Side-chain replacements in a minibinder against a Sphingomonas BLUF protein

The target was a BLUF domain-containing protein from Sphingomonas, and the sequence used may represent just one domain of it. BLUF domains are known as flavin-based sensors of blue light. The site combined exposed beta strands, a neighbouring helix near the C-terminus and the loops around them.

Target sequence: MVGRGMEVYSLTYSSKAAGPLEDGAIERMLYGAQVNNALDGITGFLMYDGRSFVQVLEGTQPAIEDVMERITGDPRHCDVVVTDQRTIKQRAFPDWTMGFLRLDGTTGNAEAVERALRRDTPAPVRDLLMTMSAMMKQPS

Starting 66-residue binder: MDFIEVFPRAIRAAREGEDFKYKDENKYVEQYEDGSVVIYAKDEDGNEYILTYYKEDRYSEIRKEN

This is the structural model for those sequences.
Amino acid sequence: MVGRGMEVYSLTYSSKAAGPLEDGAIERMLYGAQVNNALDGITGFLMYDGRSFVQVLEGTQPAIEDVMERITGDPRHCDVVVTDQRTIKQRAFPDWTMGFLRLDGTTGNAEAVERALRRDTPAPVRDLLMTMSAMMKQPS
Amino acid sequence: MDFIEVFPRAIRAAREGEDFKYKDENKYVEQYEDGSVVIYAKDEDGNEYILTYYKEDRYSEIRKEN
Repeated sequence: MVGRGMEVYSLTYSSKAAGPLEDGAIERMLYGAQVNNALDGITGFLMYDGRSFVQVLEGTQPAIEDVMERITGDPRHCDVVVTDQRTIKQRAFPDWTMGFLRLDGTTGNAEAVERALRRDTPAPVRDLLMTMSAMMKQPS
Repeated sequence: MDFIEVFPRAIRAAREGEDFKYKDENKYVEQYEDGSVVIYAKDEDGNEYILTYYKEDRYSEIRKEN
């Protein structure tokens, strides 16, 4: 529970992977993010389809702004675009220092995102993530 | 372009005050004078979505049509 108020800053961005990720690279990235997010009070969820990342980050605004500087400078991706910023009353991913879903065209993507979301997640956040997960499978 | 490429490019263009016109069989981008960007999208199952980015408020909304 945040002591300064009950509201949480939520930020979603998309980016492009700089190239194919090597075996183990995702696991190392997630481990580092999970450690740092626990220290900074950040929760979130990362989706990856082999070409693009979509990530939601939740926490205090200063913490999110600091991590976004590191994210924007990370050479493993480019073309970072913040697609959504808002204050929410409760975290969408309270149990995840960084959840992860690889989108591979199977039928389980929407169910996996839905299982990660808190049941009372604000509809706009839920709808954005559900739609992005469905759309990341579309052919070009 | 895939949707995951189109959506952020449209948002970036809106933030920078640039035109971005895109249309294919599954996606159509529309920019409005108030800074909103609307994307009409259809997934592989035929579901239709309207995704709106509000430049001044810096957030997105999605409405499923069916």

Every structure and every change in binding described here was computed from modelled interfaces, and none was measured. Each variant was compared with the parent sequence, meaning the best design up to that point. Replacements were always in the binder.

1. D43P put proline in place of a loop aspartate that rested against target M135. The variant ranked lower, and the model could not place it reliably on the target. Proline removes a charge and restricts the backbone, and either effect may have disturbed this version of the loop. The aspartate stayed.

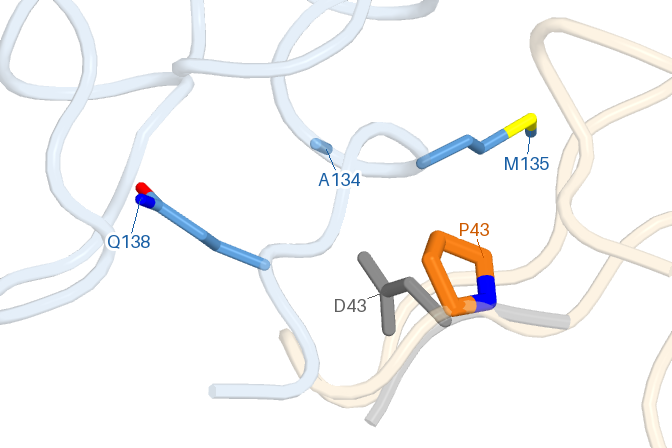
D43P near target A134, M135 and Q138, with the old side chain in gray, the new one in orange and target residues in blue. Each close-up shows one of several predicted models, with close polar atoms joined by dashes; a bond that most other predictions lack is treated as absent in the text.

2. R9L/Y54R changed a helix arginine that sat near the like charge of target K16, along with a third-strand tyrosine that had no consistent target contact. This was a poorer predicted binder, with no dependable docking arrangement, and it was dropped. Relieving charge repulsion is often helpful, but any such benefit was outweighed here, and the contacts did not reveal which replacement was responsible.

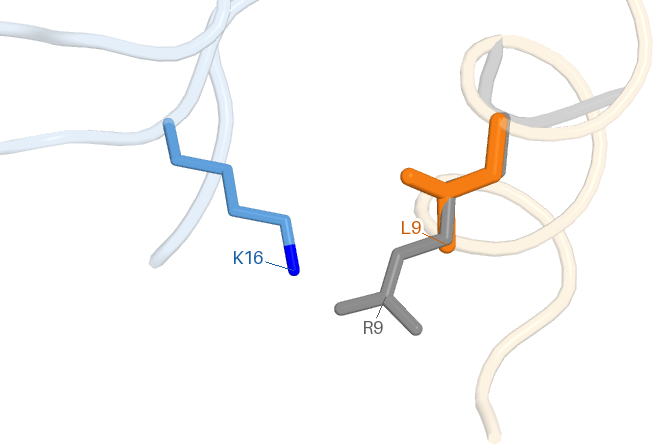
R9L beside target K16, with the variant overlaid on the parent's pose.

3. P8A replaced a proline in the binder's helix that lay against target V81. The variant scored about level with the parent, which was retained. Alanine still touched V81. Elsewhere, binder D2 gained a salt bridge to target K16 and binder R12 lost its packing against V81. The proline ring appeared dispensable, though a methyl group offered no net gain.

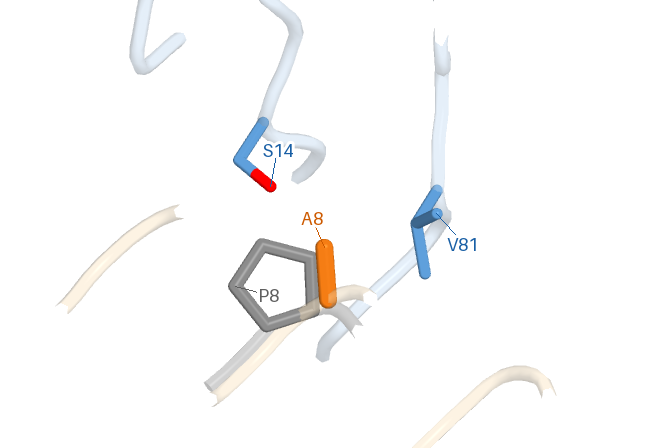
P8A with target S14 and V81.

4. A41W greatly enlarged a second-strand alanine that only grazed target M135. It scored below the parent and was set aside. No trustworthy complex emerged, perhaps because there was too little room for an indole ring between the binder's sheet and the target helix.

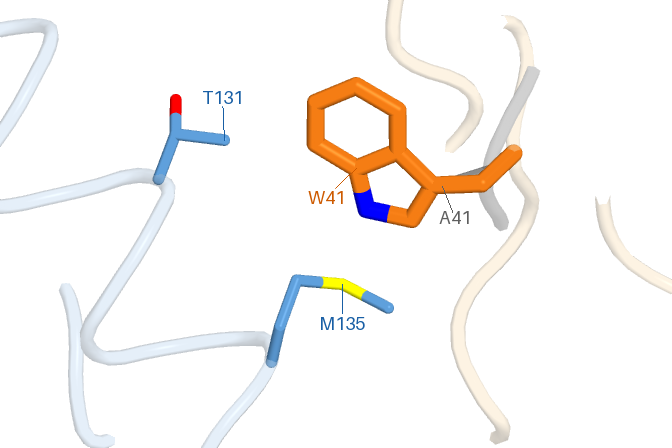
A41W with target T131 and M135.

5. R12L/L51I/S60E changed the helix and two strands. Binder R12 had formed a salt bridge with target D79, hydrogen-bonded to the V80 backbone and touched V81, while binder L51 just brushed target T131. Binder S60 had hydrogen-bonded to the target's T83 backbone and used its own backbone to bond with D84 and R86. The combination ranked lower and was discarded, its placement uncertain. Leucine cannot make arginine's polar contacts, and glutamate cannot donate a hydrogen bond as serine does, so there was more than one plausible cause.

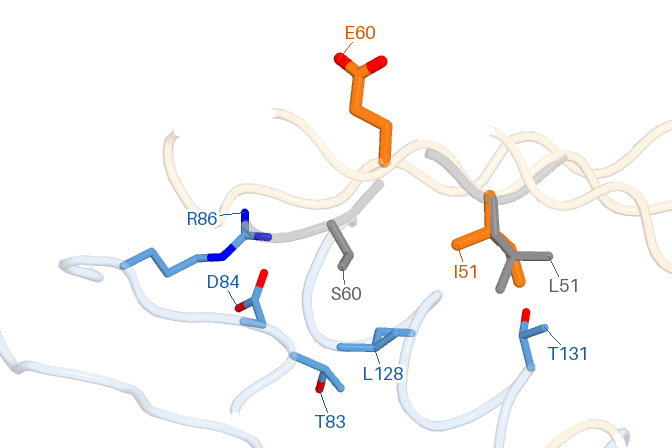
S60E and L51I overlaid on the parent's pose, with target T83, D84, R86, L128 and T131.

6. P8S/Y59T introduced small hydroxyl-bearing residues for the proline against target V81 and a fourth-strand tyrosine against target R86. This variant was a far better predicted binder and became the parent sequence. S8 kept the V81 contact and added a hydrogen bond to target S14, while T59 still lay against R86. That bond, unavailable to proline or alanine, could explain why P8A had achieved less. Threonine also favors strands, however, and neither replacement was tried alone.

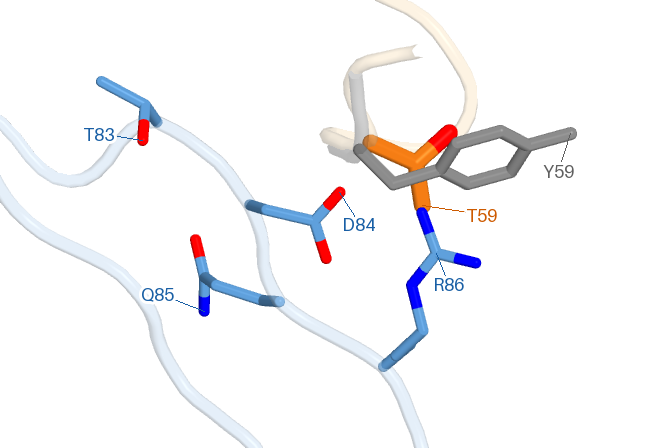
Y59T alongside target T83, D84, Q85 and R86.

7. S8Q/K27S lengthened the serine that contacted target S14 and V81, and shortened a first-strand lysine with no regular target partner. The pair scored far below the parent and was not kept. The model found no convincing way to dock it. Glutamine can form hydrogen bonds but may have been too long for a space that accepted proline, alanine and serine, although K27S could also have contributed.

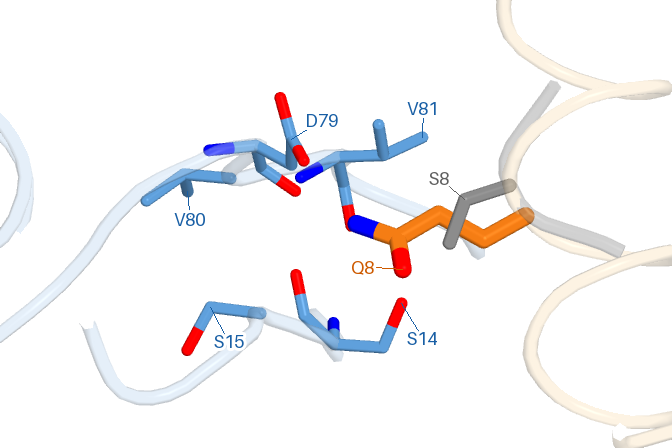
S8Q overlaid on the parent's pose, near target S14, D79, V80 and V81.

8. I11Y placed an aromatic ring where a helix isoleucine nestled against target V81 and T83. Predicted binding was much poorer, so isoleucine stayed. The variant had no well-defined bound position. As a lone replacement, it gave direct evidence that tyrosine suited this spot badly, probably because its bulk kept the helix from settling onto the target strand.

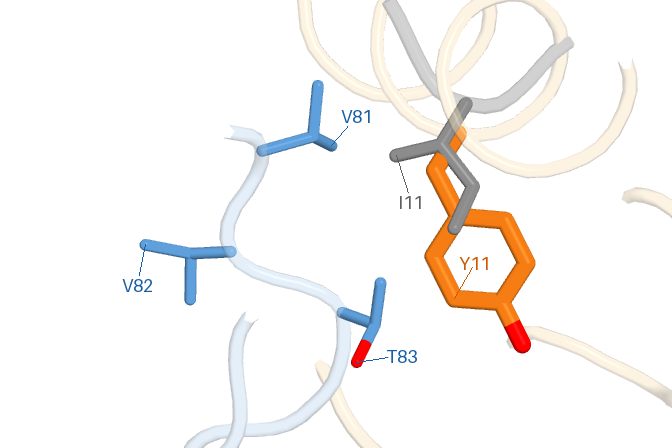
I11Y with target V81, V82 and T83.

9. S8Y/A41I/T59N altered the serine against target S14 and V81, the alanine near target M135 and the threonine against target R86. It ranked far lower, lacked a reliable pose and was rejected. Crowding at binder positions 8 and 41 would fit the earlier results with larger residues there. Asparagine is also a weaker strand former than threonine, so the loss could not be assigned to one change.

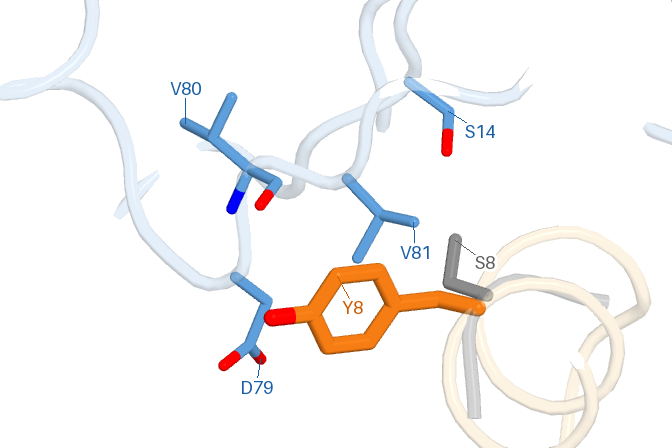
S8Y overlaid on the parent's pose, with target S14, D79, V80 and V81.

10. I11L/D43N/L51E changed the isoleucine on target V81 and T83, the aspartate on target M135 and a leucine that lightly touched target M132. The result was a much poorer predicted binder that could not be docked with confidence, and the parent stood. Glutamate at binder position 51 may have brought an unpaired charge into nonpolar surroundings. The milder-looking I11L and D43N were not cleared of blame, though.

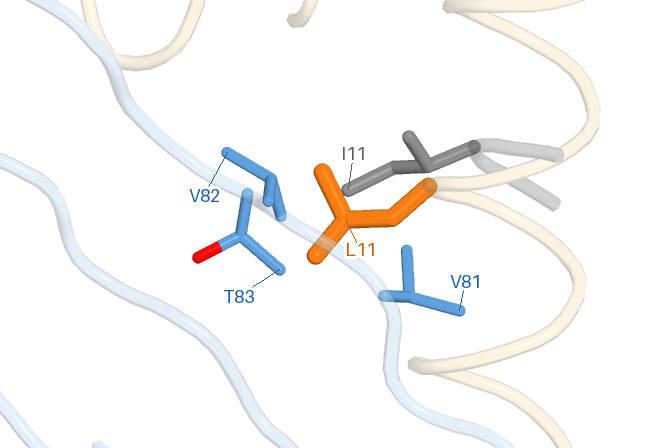
I11L overlaid on the parent's pose, next to target V81, V82 and T83.

11. I62T made a fourth-strand residue smaller and more polar where it met target L128 and T131. The variant ranked higher and took over as parent. T62 touched target D127 and T131, binder S60 now reached target L128, and binder D43 lost its packing against target M135. Threonine preserves the beta branching that suits a strand, and its smaller size may have let that strand sit closer to the target helix.

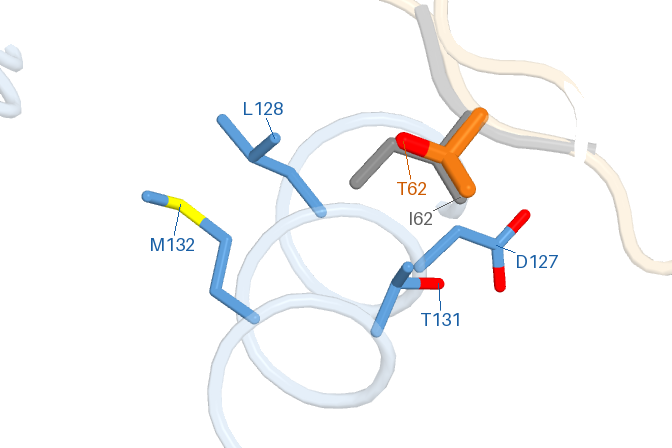
I62T with target D127, L128, T131 and M132.

12. D2L/D57E removed the aspartate that formed a salt bridge with target R51 and lengthened a loop aspartate that skimmed target Q85. This scored far below the parent and went no further. Its bound arrangement was unresolved. Losing the charge pair was the more obvious explanation, since D57E kept its charge, but the two were not separated.

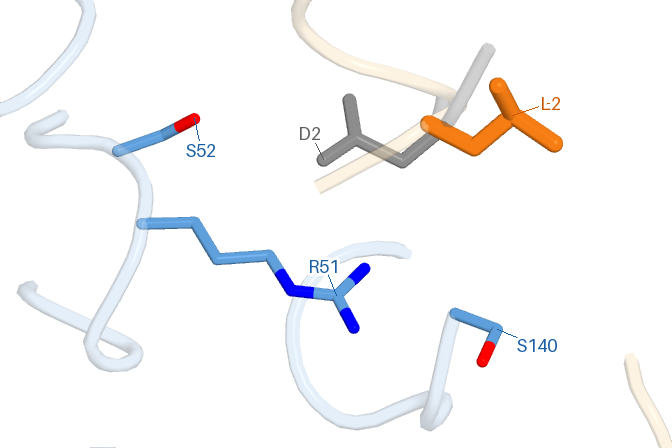
D2L overlaid on the parent's pose, with target R51, S52 and S140.

13. F7H/R58K/T62N replaced the helix phenylalanine against target T83 and M132, the arginine that touched target Q85 and paired with it backbone to backbone, and the threonine against target D127 and T131. The variant ranked much lower and was abandoned, with no credible pose to inspect. Histidine is a more polar partner for methionine, and asparagine gives up beta branching, so either might have hurt. Lysine could in principle preserve the backbone bond, but its effect was unknown.

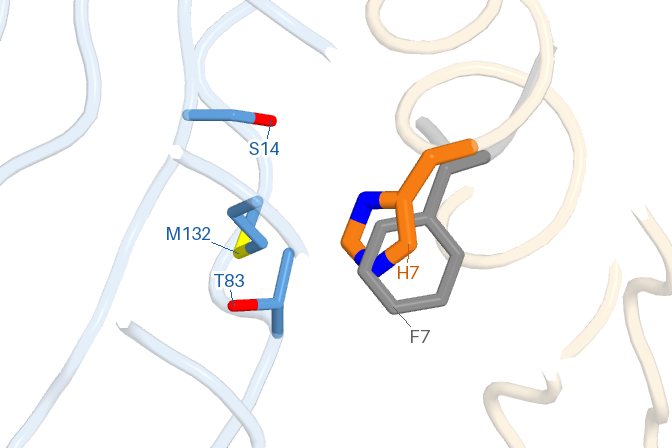
F7H overlaid on the parent's pose, with target S14, T83 and M132.

14. S60T added a methyl group to the serine that hydrogen-bonded with target T83, D84 and R86 and touched target L128. It was a better predicted binder and was carried forward. T60 preserved all those contacts, while binder F3 and I4 gained packing against target M132, and binder F7 against target L128. Threonine probably steadied the strand and filled a little more space while keeping the hydroxyl that the earlier glutamate had lacked.

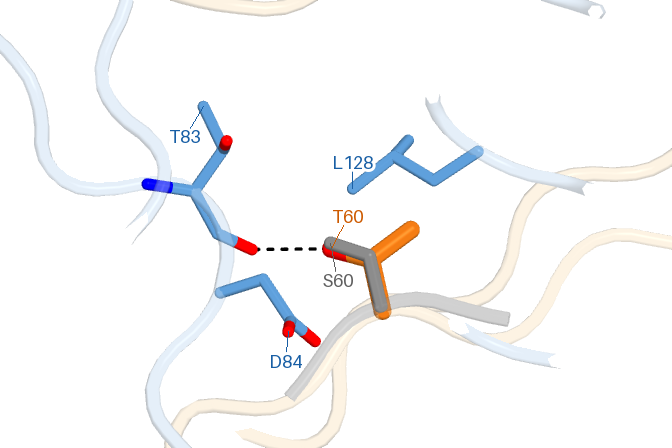
S60T with target T83, D84 and L128.

15. D43P/E44A/E48T removed three acidic side chains. In the binder's loop, D43 had only slight contact with target A134 and M135, and E44 lay against target P139; E48, in the third strand, had no persistent partner. The variant scored above the parent and replaced it. P43 rested on target A134 and Q138, and A44 touched target T106 while its backbone hydrogen-bonded to Q138. T48 remained without a steady contact. Binder F3 gained target Q138, and binder I4 and L51 gained target M135, although F3 and I4 left target M132 and I4 also left target S52. The loop seemed to have found a closer fit. D43P alone had hurt the starting design, so its effect probably depended on the accompanying or intervening replacements.

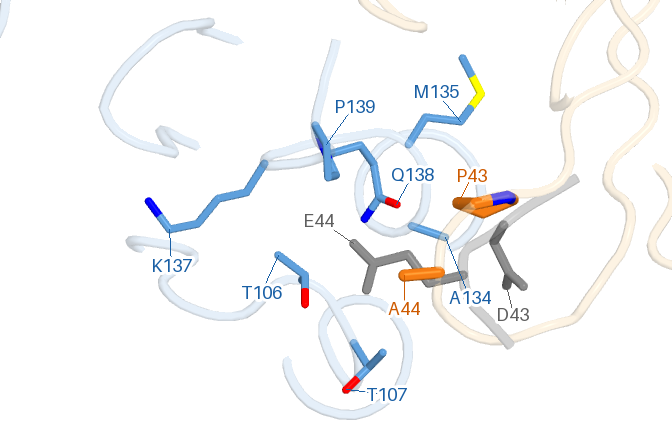
E44A and D43P with target T106, T107, A134, M135, Q138 and P139.

16. D2E/E5Y lengthened the aspartate paired with target R51 and replaced a helix glutamate that had no stable target contact in this parent. The ranking was essentially unchanged, and the parent was kept. E2 maintained the salt bridge and also packed against R51, whereas Y5 found no steady partner. Binder I4 regained target M132 and binder R12 formed a salt bridge with target D79, but binder S8 lost its hydrogen bond to target S14. These shifts may have cancelled out.

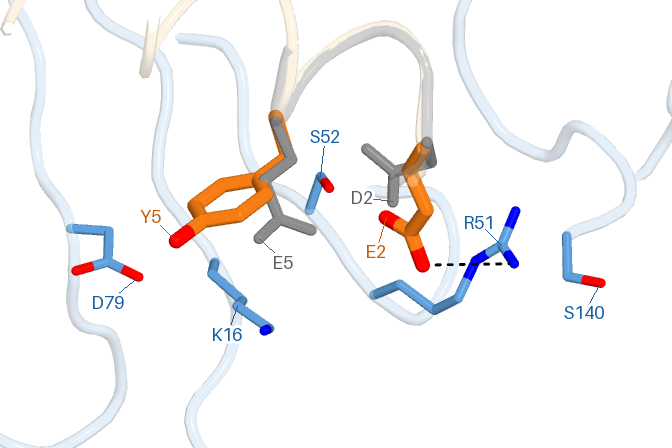
D2E and E5Y with target K16, R51, S52 and D79.

The best design overall was variant 15, carrying P8S/D43P/E44A/E48T/Y59T/S60T/I62T. It ranked far above the start, and its interface was predicted with confidence.

Final binder sequence: MDFIEVFSRAIRAAREGEDFKYKDENKYVEQYEDGSVVIYAKPADGNTYILTYYKEDRTTETRKEN

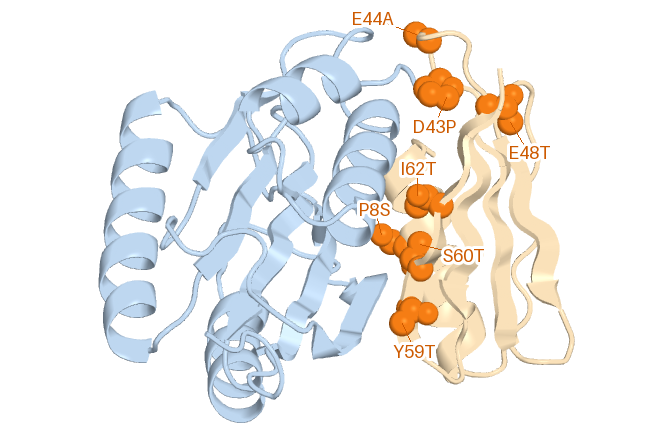
The whole final complex, with the target in pale blue, the binder in pale orange and side chains that differ from the start as orange spheres.

For this target, the predictions favored a binder strand running along target T83 to R86, held by backbone hydrogen bonds from binder positions 58 and 60. Threonine at binder positions 60 and 62 had the clearest support, since each helped on its own. Threonine at 59 and serine at 8 helped as a pair, with the serine reaching target S14.

The favored design also covered a largely nonpolar surface. Binder F7 and I11 lay over target V81, T83 and M132, while binder F3, I4, A41, Y49 and L51 gathered around the target helix from T131 to M136. At the edges, the models favored an acid at binder position 2 facing target R51 and retained binder R12 against the target V80 backbone. Compact, uncharged residues at binder positions 43 and 44 suited target A134, Q138 and T106, though only in combination with other changes.

The predictions argued most directly against large aromatics at binder positions 11 and 41. With less certainty, because those replacements came in groups, they also disfavored long side chains at 8, a more polar ring at 7, glutamate at 51 or 60, asparagine at 59 or 62, and loss of the charge at 2 or 12.